# Reading a nanobody interface on a putative tRNA methyltransferase

The target is a putative tRNA (adenine(37)-N6)-methyltransferase from Stappiaceae. The site draws together strands, loops and helices, mixing aromatic side chains and prolines with acidic residues. The binder is a 123-residue nanobody.

Target sequence: MMNTTLRVIGTVRPFAEGFRVTIDKDYAPGLKGLSDFSHAIVVWLAHETDTDGSQHALSFPSPYTASEEAVGVFATRSPQRPNPVCFSIVHLLSVDETKGVITTPFIDTLPDTPVIDIKPYFPASDLVKSASIPRHFGHWPSCYEDSASFDWDAEFR

Starting nanobody: QVKLEESGGGSVQAGGSLRLSCAASGHTSNILDMGWFRQVPGKEREGVARIFPETGTTWYADSVRDRFTISQDNAKNTVYLQMNSLKLEDTAIYYCTLQKGYDWFFSRGSAVWGQGTQVTVSS

Predicted starting complex, target first:
Amino acid sequence: MMNTTLRVIGTVRPFAEGFRVTIDKDYAPGLKGLSDFSHAIVVWLAHETDTDGSQHALSFPSPYTASEEAVGVFATRSPQRPNPVCFSIVHLLSVDETKGVITTPFIDTLPDTPVIDIKPYFPASDLVKSASIPRHFGHWPSCYEDSASFDWDAEFR
Amino acid sequence: QVKLEESGGGSVQAGGSLRLSCAASGHTSNILDMGWFRQVPGKEREGVARIFPETGTTWYADSVRDRFTISQDNAKNTVYLQMNSLKLEDTAIYYCTLQKGYDWFFSRGSAVWGQGTQVTVSS
């Protein structure tokens, strides 16, 4: 088994009006050009749910209210997984390349969550118009913008 | 759904204090954070204070830092905003907000807003 070192490049820190993704000084030059995009993909570690990876469950008995079936971890977005690598699409409100600070209204992380990568959102690679999901999720919103008004409390056990 | 019940507003002279409260009811699982925004009529709303209940971590706007304190009572799903040394420029409608987070599916999040509580500071 190969071990690979990932570098933490920044941190998610909330503030009164939203969230800041603060990129360490050494990596801030990598933000050049990002402000021309409306959205980015922030890759982060769910480090606070991390347990010994050899002991992580690989399936969950019935995580969704829409199904009684057990689901393998890789068919979920749960942070409880062998490598707790997560990602979020975020709206870029501002990118300060000099200070290394990105502002977004929302990212579903706890304070001080480590960031390991950022990629711009490209519709040409990241949007699949004909994607399908299991039929029991057929009532879920079909796009990012519609998810904010959906009753997610009813969907998870 | 989650509902927010706000209370504690009113009128006070400059230098005085008020305490706002915001109680969440209904589906109160998966709360990521709670806090307040405020709005002066004719201006954009601005964030005031915010708390993450799971960790107790707090944040404040620079204009209220050291004067306002946000705190929580997790047994009642309630947050409080203690506003001390109030200034004329603190006059606004204060809106409690609540944001959800979910372990099984990273959503873009959704904010629930209270109806607003008037705070008026006079000289």

Numbering runs sequentially along each chain, not by an antibody scheme. At the start, the binder's CDR2 lies against target Pro14 through Phe19, while CDR3 reaches target Asp108 and the stretch from Tyr144 to Phe156.

All structures and outcomes here are computed, with no experiment behind them. Each candidate is made from the working design, the best so far, and compared with it.

## F52M/W104Q

What happens when two binder aromatics become flexible chains?

Prediction: F52M/W104Q weakens binding greatly. Binder Phe52 had rested on target Pro14, Phe19 and Pro111, and binder Trp104 on target Phe60, Pro63, Ser78 and Phe156. The candidate cannot be placed reliably, so blaming the lost rings is only an inference.

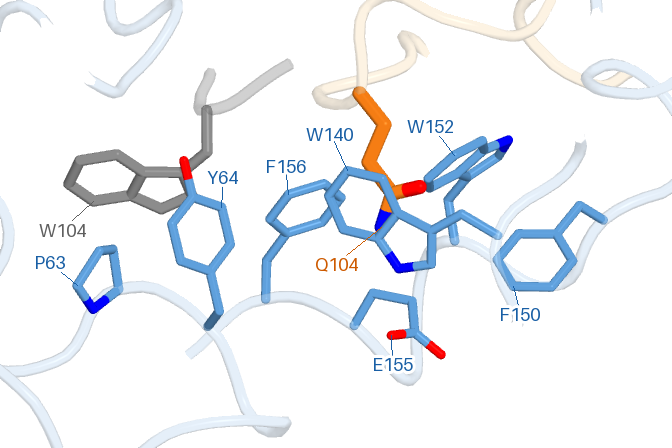
W104Q is overlaid on the earlier pose, with the old side chain gray, the new one orange, and target residues including Pro63, Trp152 and Phe156 blue. In every panel, a dashed line is a polar contact in that particular model; only those that persist from model to model count as bonds in the text.

## L32I/D33S

How does CDR1 take a rebranched leucine and the removal of a charge?

Prediction: L32I/D33S is very harmful. Binder Leu32 and Asp33 had only grazed target Phe19, with the leucine also near target Ile107 through Leu110. No dependable pose emerges, and such light contacts do not explain so large a loss.

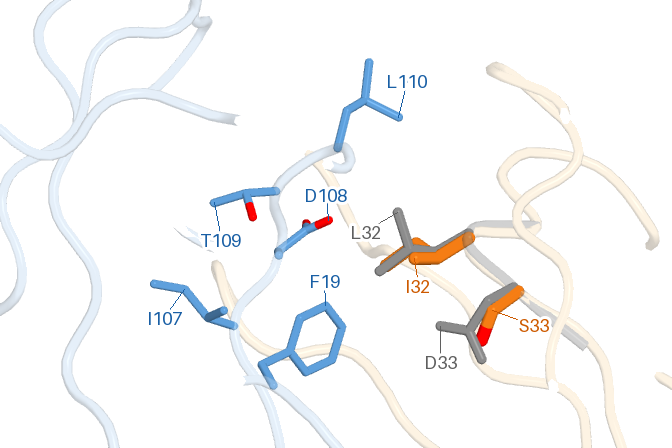
L32I/D33S is overlaid on the earlier pose beside target Phe19 and Ile107 through Leu110.

## N30Q/G101H

Suppose an amide lengthens and a glycine gains a ring: what follows?

Prediction: N30Q/G101H leaves binding about the same. Binder Gln30 gives up a faint touch on target Asp153, while binder His101 only brushes target Asp108 and Leu110. Both side chains seem peripheral, and neither edit is kept.

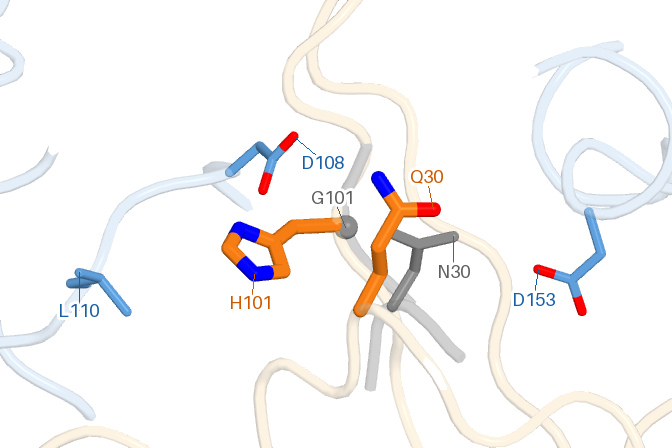
N30Q/G101H is shown with target Asp108, Leu110 and Asp153.

## W104Q/G109F

What if CDR3 loses a ring in one place and gains one in another?

Prediction: Binding weakens with W104Q/G109F. Binder Gln104 merely skims target Ser78 and Phe156, where tryptophan had packed, and binder Phe109 hardly reaches target Phe106, Ser147 and Ala148. Glancing contacts apparently make a poor trade for close ones.

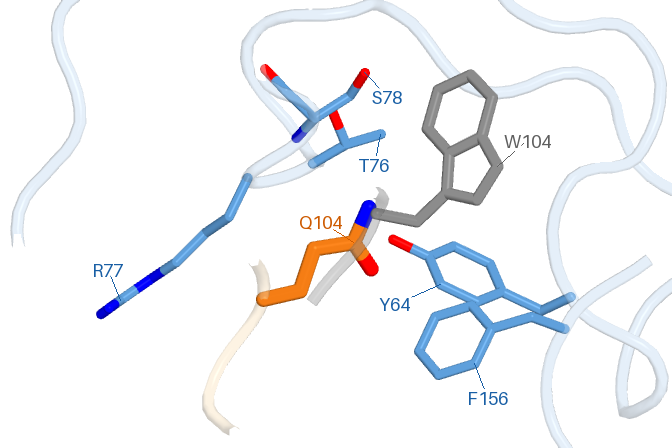
W104Q appears near target Arg77, Ser78 and Phe156, with the old binder overlaid on the new pose.

## L32F/F52Y

How do larger side chains in CDR1 and CDR2 fare?

Prediction: L32F/F52Y weakens binding sharply, leaving no trustworthy pose. Binder Tyr52 would bring a hydroxyl toward the nonpolar target Pro14, Phe19 and Pro111, while binder Phe32 adds bulk where leucine barely met the target. Crowding is plausible, but either edit could be responsible.

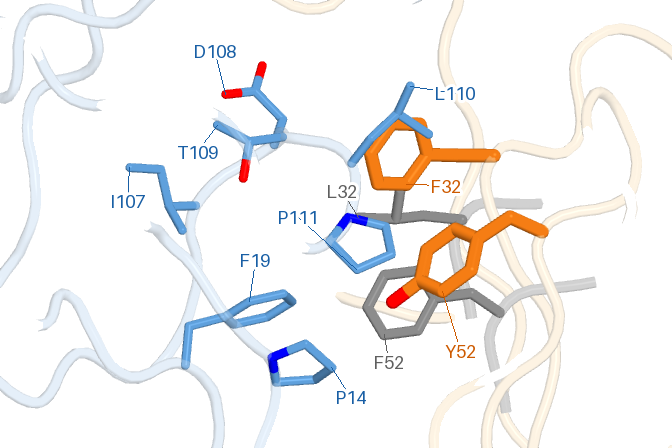
L32F/F52Y is drawn with target Pro14, Phe19 and Ile107 through Pro111.

## H27T/R50Y

What comes of exchanging histidine for threonine and arginine for tyrosine?

Prediction: H27T/R50Y does great harm. Binder His27 had leaned on target Asp153, and binder Arg50 had hydrogen-bonded to the backbone of target Phe15 and Gly18. Tyrosine lacks arginine's fan of hydrogen-bond donors, a possible cause, although the candidate's placement is too uncertain to check.

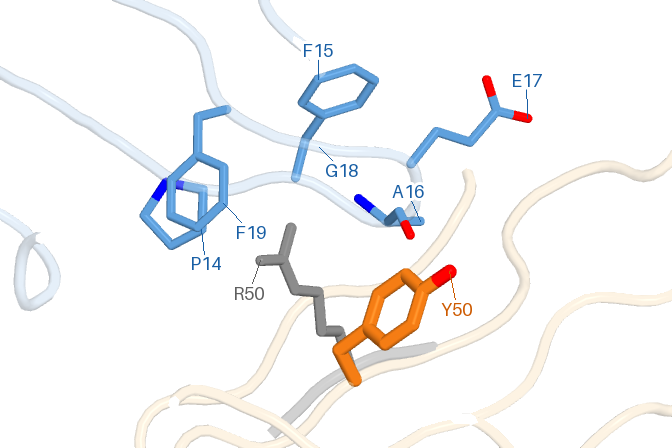
R50Y is overlaid on the earlier pose along target Pro14 through Phe19.

## F106E/G109D

How does this site receive two added acids in CDR3?

Prediction: F106E/G109D is harmful. Both positions had scarcely met the target. Now binder Glu106 forms a salt bridge with target Arg77 and lies against Phe87 and Ser88, while binder Asp109 meets target Phe106. These gains do not explain the decline; perhaps stripping water from two carboxylates near an acidic surface costs more than they return.

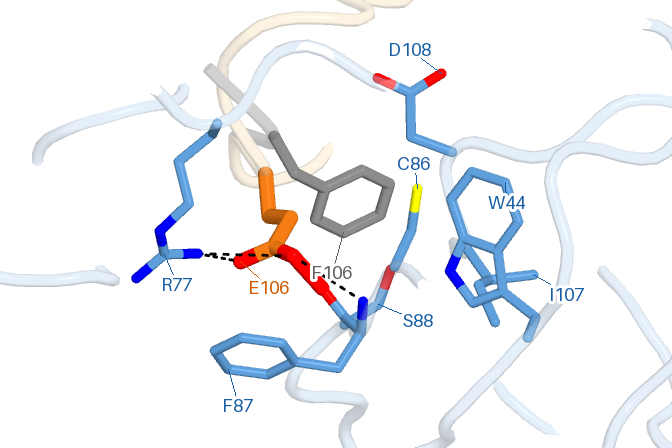
F106E is shown among target Arg77, Phe87, Ser88 and Asp108.

## T57Y/F106Y

What does a new tyrosine in both CDR2 and CDR3 do?

Prediction: T57Y/F106Y strengthens binding, and this candidate becomes the working design. Binder Tyr57 spans target Pro14 and Pro111, where threonine reached only Pro111. Binder Tyr106 settles against target Arg77, where phenylalanine had just grazed target Asp108. Aromatic faces suit both proline and arginine, so either edit may help. Elsewhere, binder Asn30 gains a hydrogen bond to target Asp153.

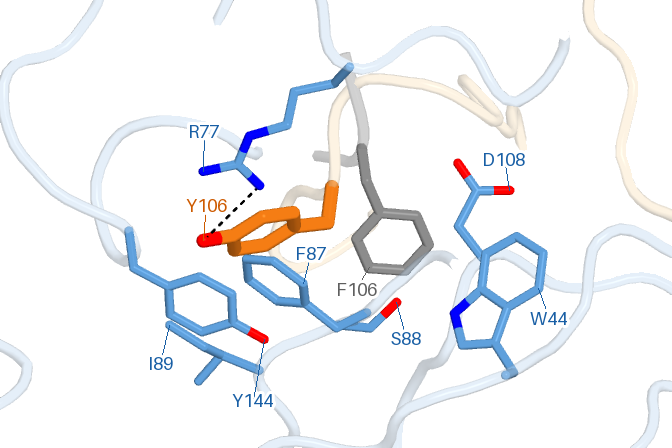
F106Y appears with target Trp44, Arg77, Asp108 and Tyr144.

## F52W/F105S

What if one phenylalanine grows while another shrinks?

Prediction: Binding is far weaker with F52W/F105S. Binder Phe105 had nestled among target Trp140, Trp152 and Phe156, a cluster serine could hardly fill. Binder Trp52 may also be too large for phenylalanine's place by target Pro14, Phe19 and Pro111. Without a credible pose, both explanations stay tentative.

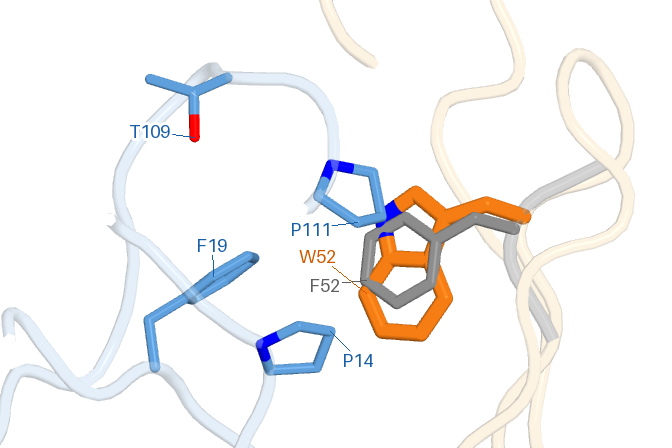
F52W is drawn beside target Pro14, Phe19, Thr109 and Pro111.

## W104G/R108F

How does CDR3 respond when tryptophan becomes glycine and arginine becomes phenylalanine?

Prediction: W104G/R108F is helpful, and both edits carry forward. Binder Gly104 gives up packing against target Ser78 and Phe156, but its backbone now hydrogen-bonds to target Asp108. Binder Phe108 covers target Tyr144, Glu145 and Ala148, as arginine did, and binder Phe105 takes over target Arg77 from binder Tyr106. Glycine may permit a loop shape that glutamine does not, though neither edit is tested alone.

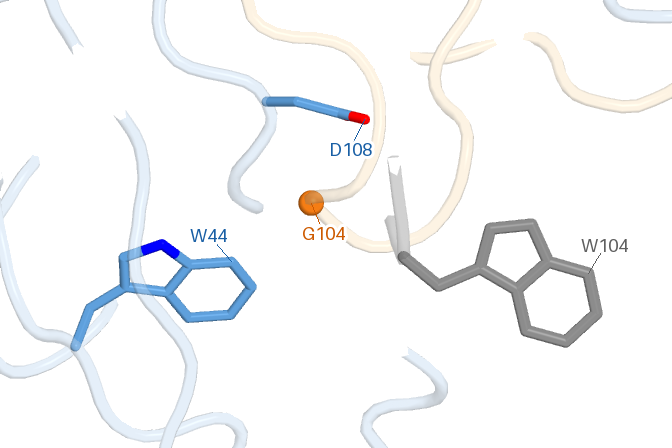
W104G appears near target Trp44 and Asp108, with the old binder overlaid on the new pose.

## W59L/Y106V

What is the effect of trading two aromatics for smaller aliphatic residues?

Prediction: W59L/Y106V strengthens binding and joins the working design. Binder Leu59 still covers target Pro14, Phe15 and Ala16. Binder Val106 keeps target Trp152 but no longer presses on target Phe106, Ser147 or Ala148. Meanwhile, binder Gly47 gains a backbone hydrogen bond to target Glu17, and binder Arg50 gains packing against target Ala16 and Phe19. Smaller side chains may let their neighbours settle, although some hydrogen bonding is lost too.

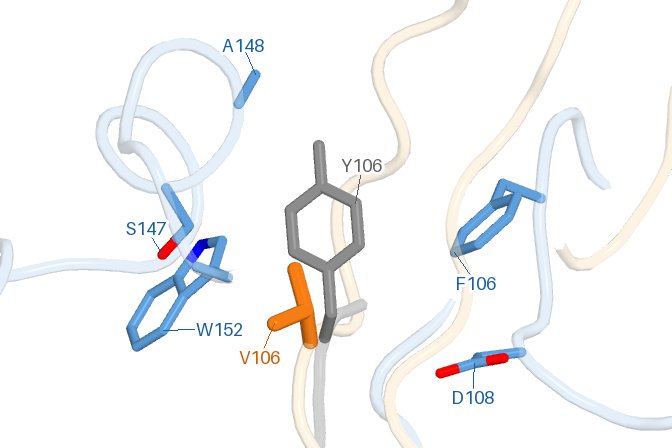
Y106V is shown with target Phe106, Ser147, Ala148 and Trp152.

## F105L/S107I

How do leucine and isoleucine serve on either side of that valine?

Prediction: F105L/S107I weakens binding. Binder Leu105 retains target Arg77 and Phe156 but loses Trp140 and Trp152. Binder Ile107 still rests on target Ile89 and Tyr144, yet lacks the hydroxyl that bonded to the backbone of that isoleucine. Either loss could account for the result.

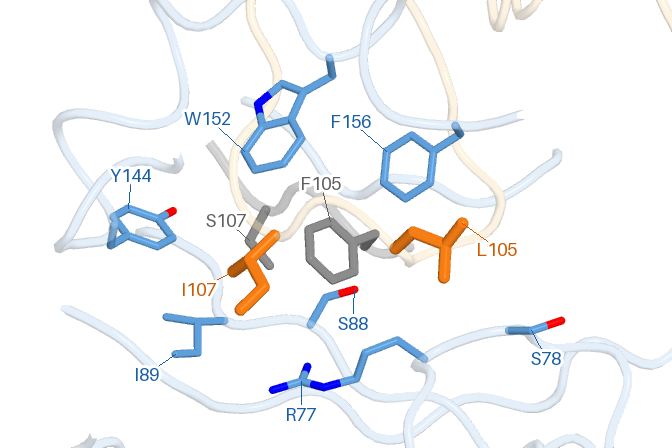
F105L/S107I is drawn among target Arg77, Ile89, Tyr144, Trp152 and Phe156.

## Y102W/F108M

What follows when one CDR3 ring enlarges and another gives way to methionine?

Prediction: Y102W/F108M is harmless but brings no gain, so the working design stands. Binder Trp102 keeps the backbone hydrogen bond to target Asp108 and the packing against Trp152 and Phe156, while losing target Asp153. Binder Met108 covers the same patch as phenylalanine. Both positions appear to have some latitude.

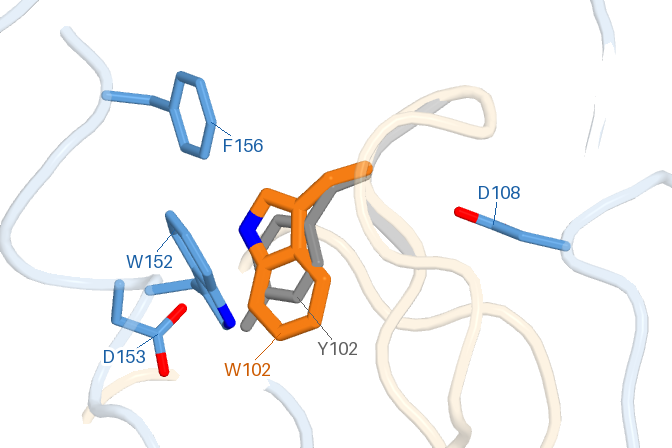
Y102W appears beside target Asp108, Trp152, Asp153 and Phe156.

## L59M/Y102F

What about turning leucine into methionine and removing a tyrosine's hydroxyl?

Prediction: L59M/Y102F weakens binding greatly. Binder Met59 loses target Pro14, binder Phe102 keeps its packing but loses the hydrogen bond to target Asp153, and binder Ser110 slips off target Ala148. The tryptophan candidate also lacks that bond and comes to no harm, so its loss alone is an unlikely explanation. The contacts do not fully explain a drop this large.

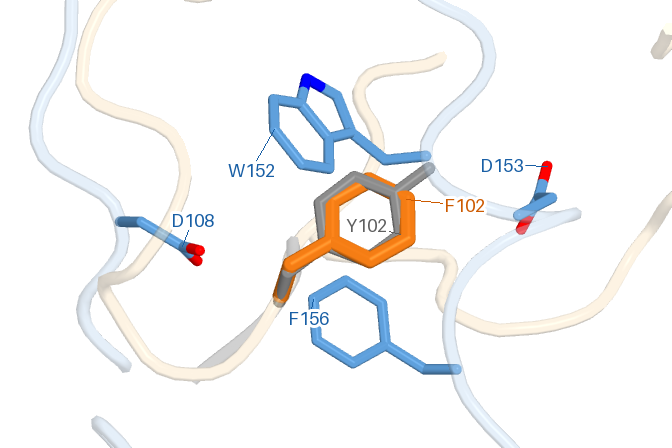
Y102F is shown with target Asp108, Trp152, Asp153 and Phe156.

## R50P/Q99L

How does the binder fare when two polar side chains turn nonpolar?

Prediction: R50P/Q99L is severely harmful, and no convincing pose remains. Binder Gln99 had lain against target Phe106. Proline cannot supply the hydrogen bonds from binder Arg50 to the backbone of target Phe15 and Gly18, and may distort the binder's strand. Both replacements of this arginine accompany large losses, though each has a partner edit.

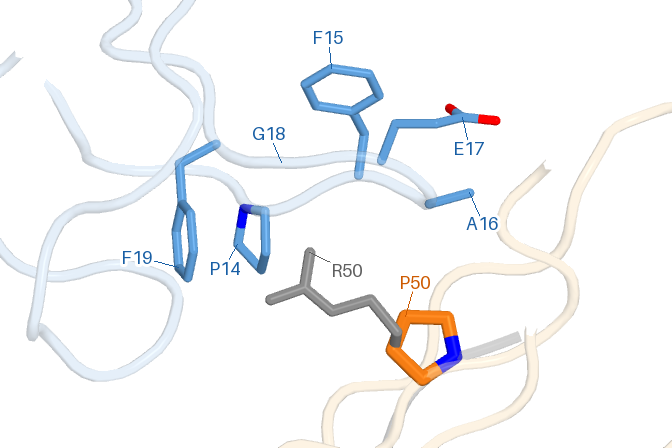
R50P is overlaid on the earlier pose beside target Pro14 through Phe19.

## E54F/F105T

What if CDR2 gains a phenylalanine while CDR3 gives one up?

Prediction: Binding weakens with E54F/F105T. Binder Phe54 packs against target Leu110, which glutamate only brushed. Binder Thr105, however, holds just target Phe156, losing Arg77, Trp140 and Trp152, and binder Phe108 loses target Glu145. As with serine and leucine, a smaller residue at binder position 105 seems to leave the aromatic cluster underfilled.

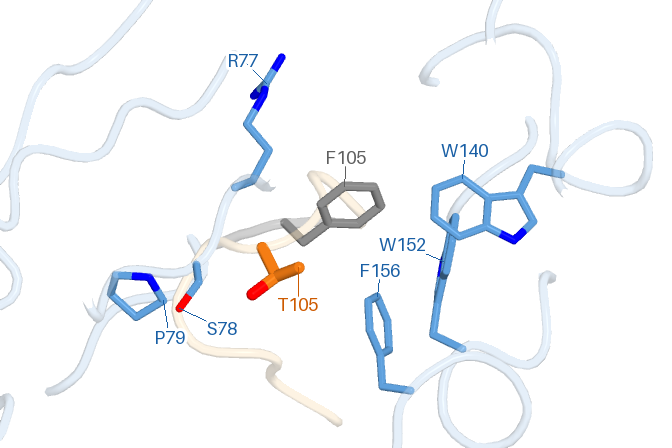
F105T is drawn with target Arg77, Trp140, Trp152 and Phe156.

## T57Y/W59L/W104G/F106V/R108F

The best design overall is the working design reached with W59L/Y106V. It is predicted to bind far more strongly than the start, with a confidently modelled interface.

Final nanobody: QVKLEESGGGSVQAGGSLRLSCAASGHTSNILDMGWFRQVPGKEREGVARIFPETGYTLYADSVRDRFTISQDNAKNTVYLQMNSLKLEDTAIYYCTLQKGYDGFVSFGSAVWGQGTQVTVSS

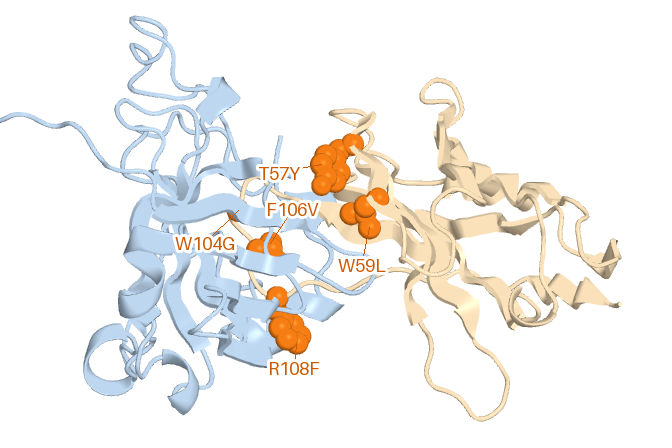
The whole final complex shows the target in pale blue and the binder in pale orange, with side chains that differ from the start as orange spheres.

What, then, does this target want? Because the edits come in pairs, preferences at single positions are inferences. Around target Pro14, Phe19 and Pro111, the predictions favor nonpolar packing from binder Phe52, Tyr57 and Leu59, with binder Arg50 donating hydrogen bonds to the nearby target backbone.

In CDR3, they favor binder Phe105 against target Trp140, Trp152 and Phe156, with tyrosine or tryptophan at binder position 102. They also favor binder Gly104 presenting its backbone to target Asp108, a compact binder Val106, and the hydroxyl of binder Ser107 facing the backbone of target Ile89. At binder position 108, phenylalanine or methionine suits the patch around target Tyr144.

The predictions argue against replacing binder Arg50 or Phe52, shrinking binder Phe105, or adding acids at binder positions 106 and 109 together. They also disfavor the mild-looking pairs L32I/D33S and L59M/Y102F.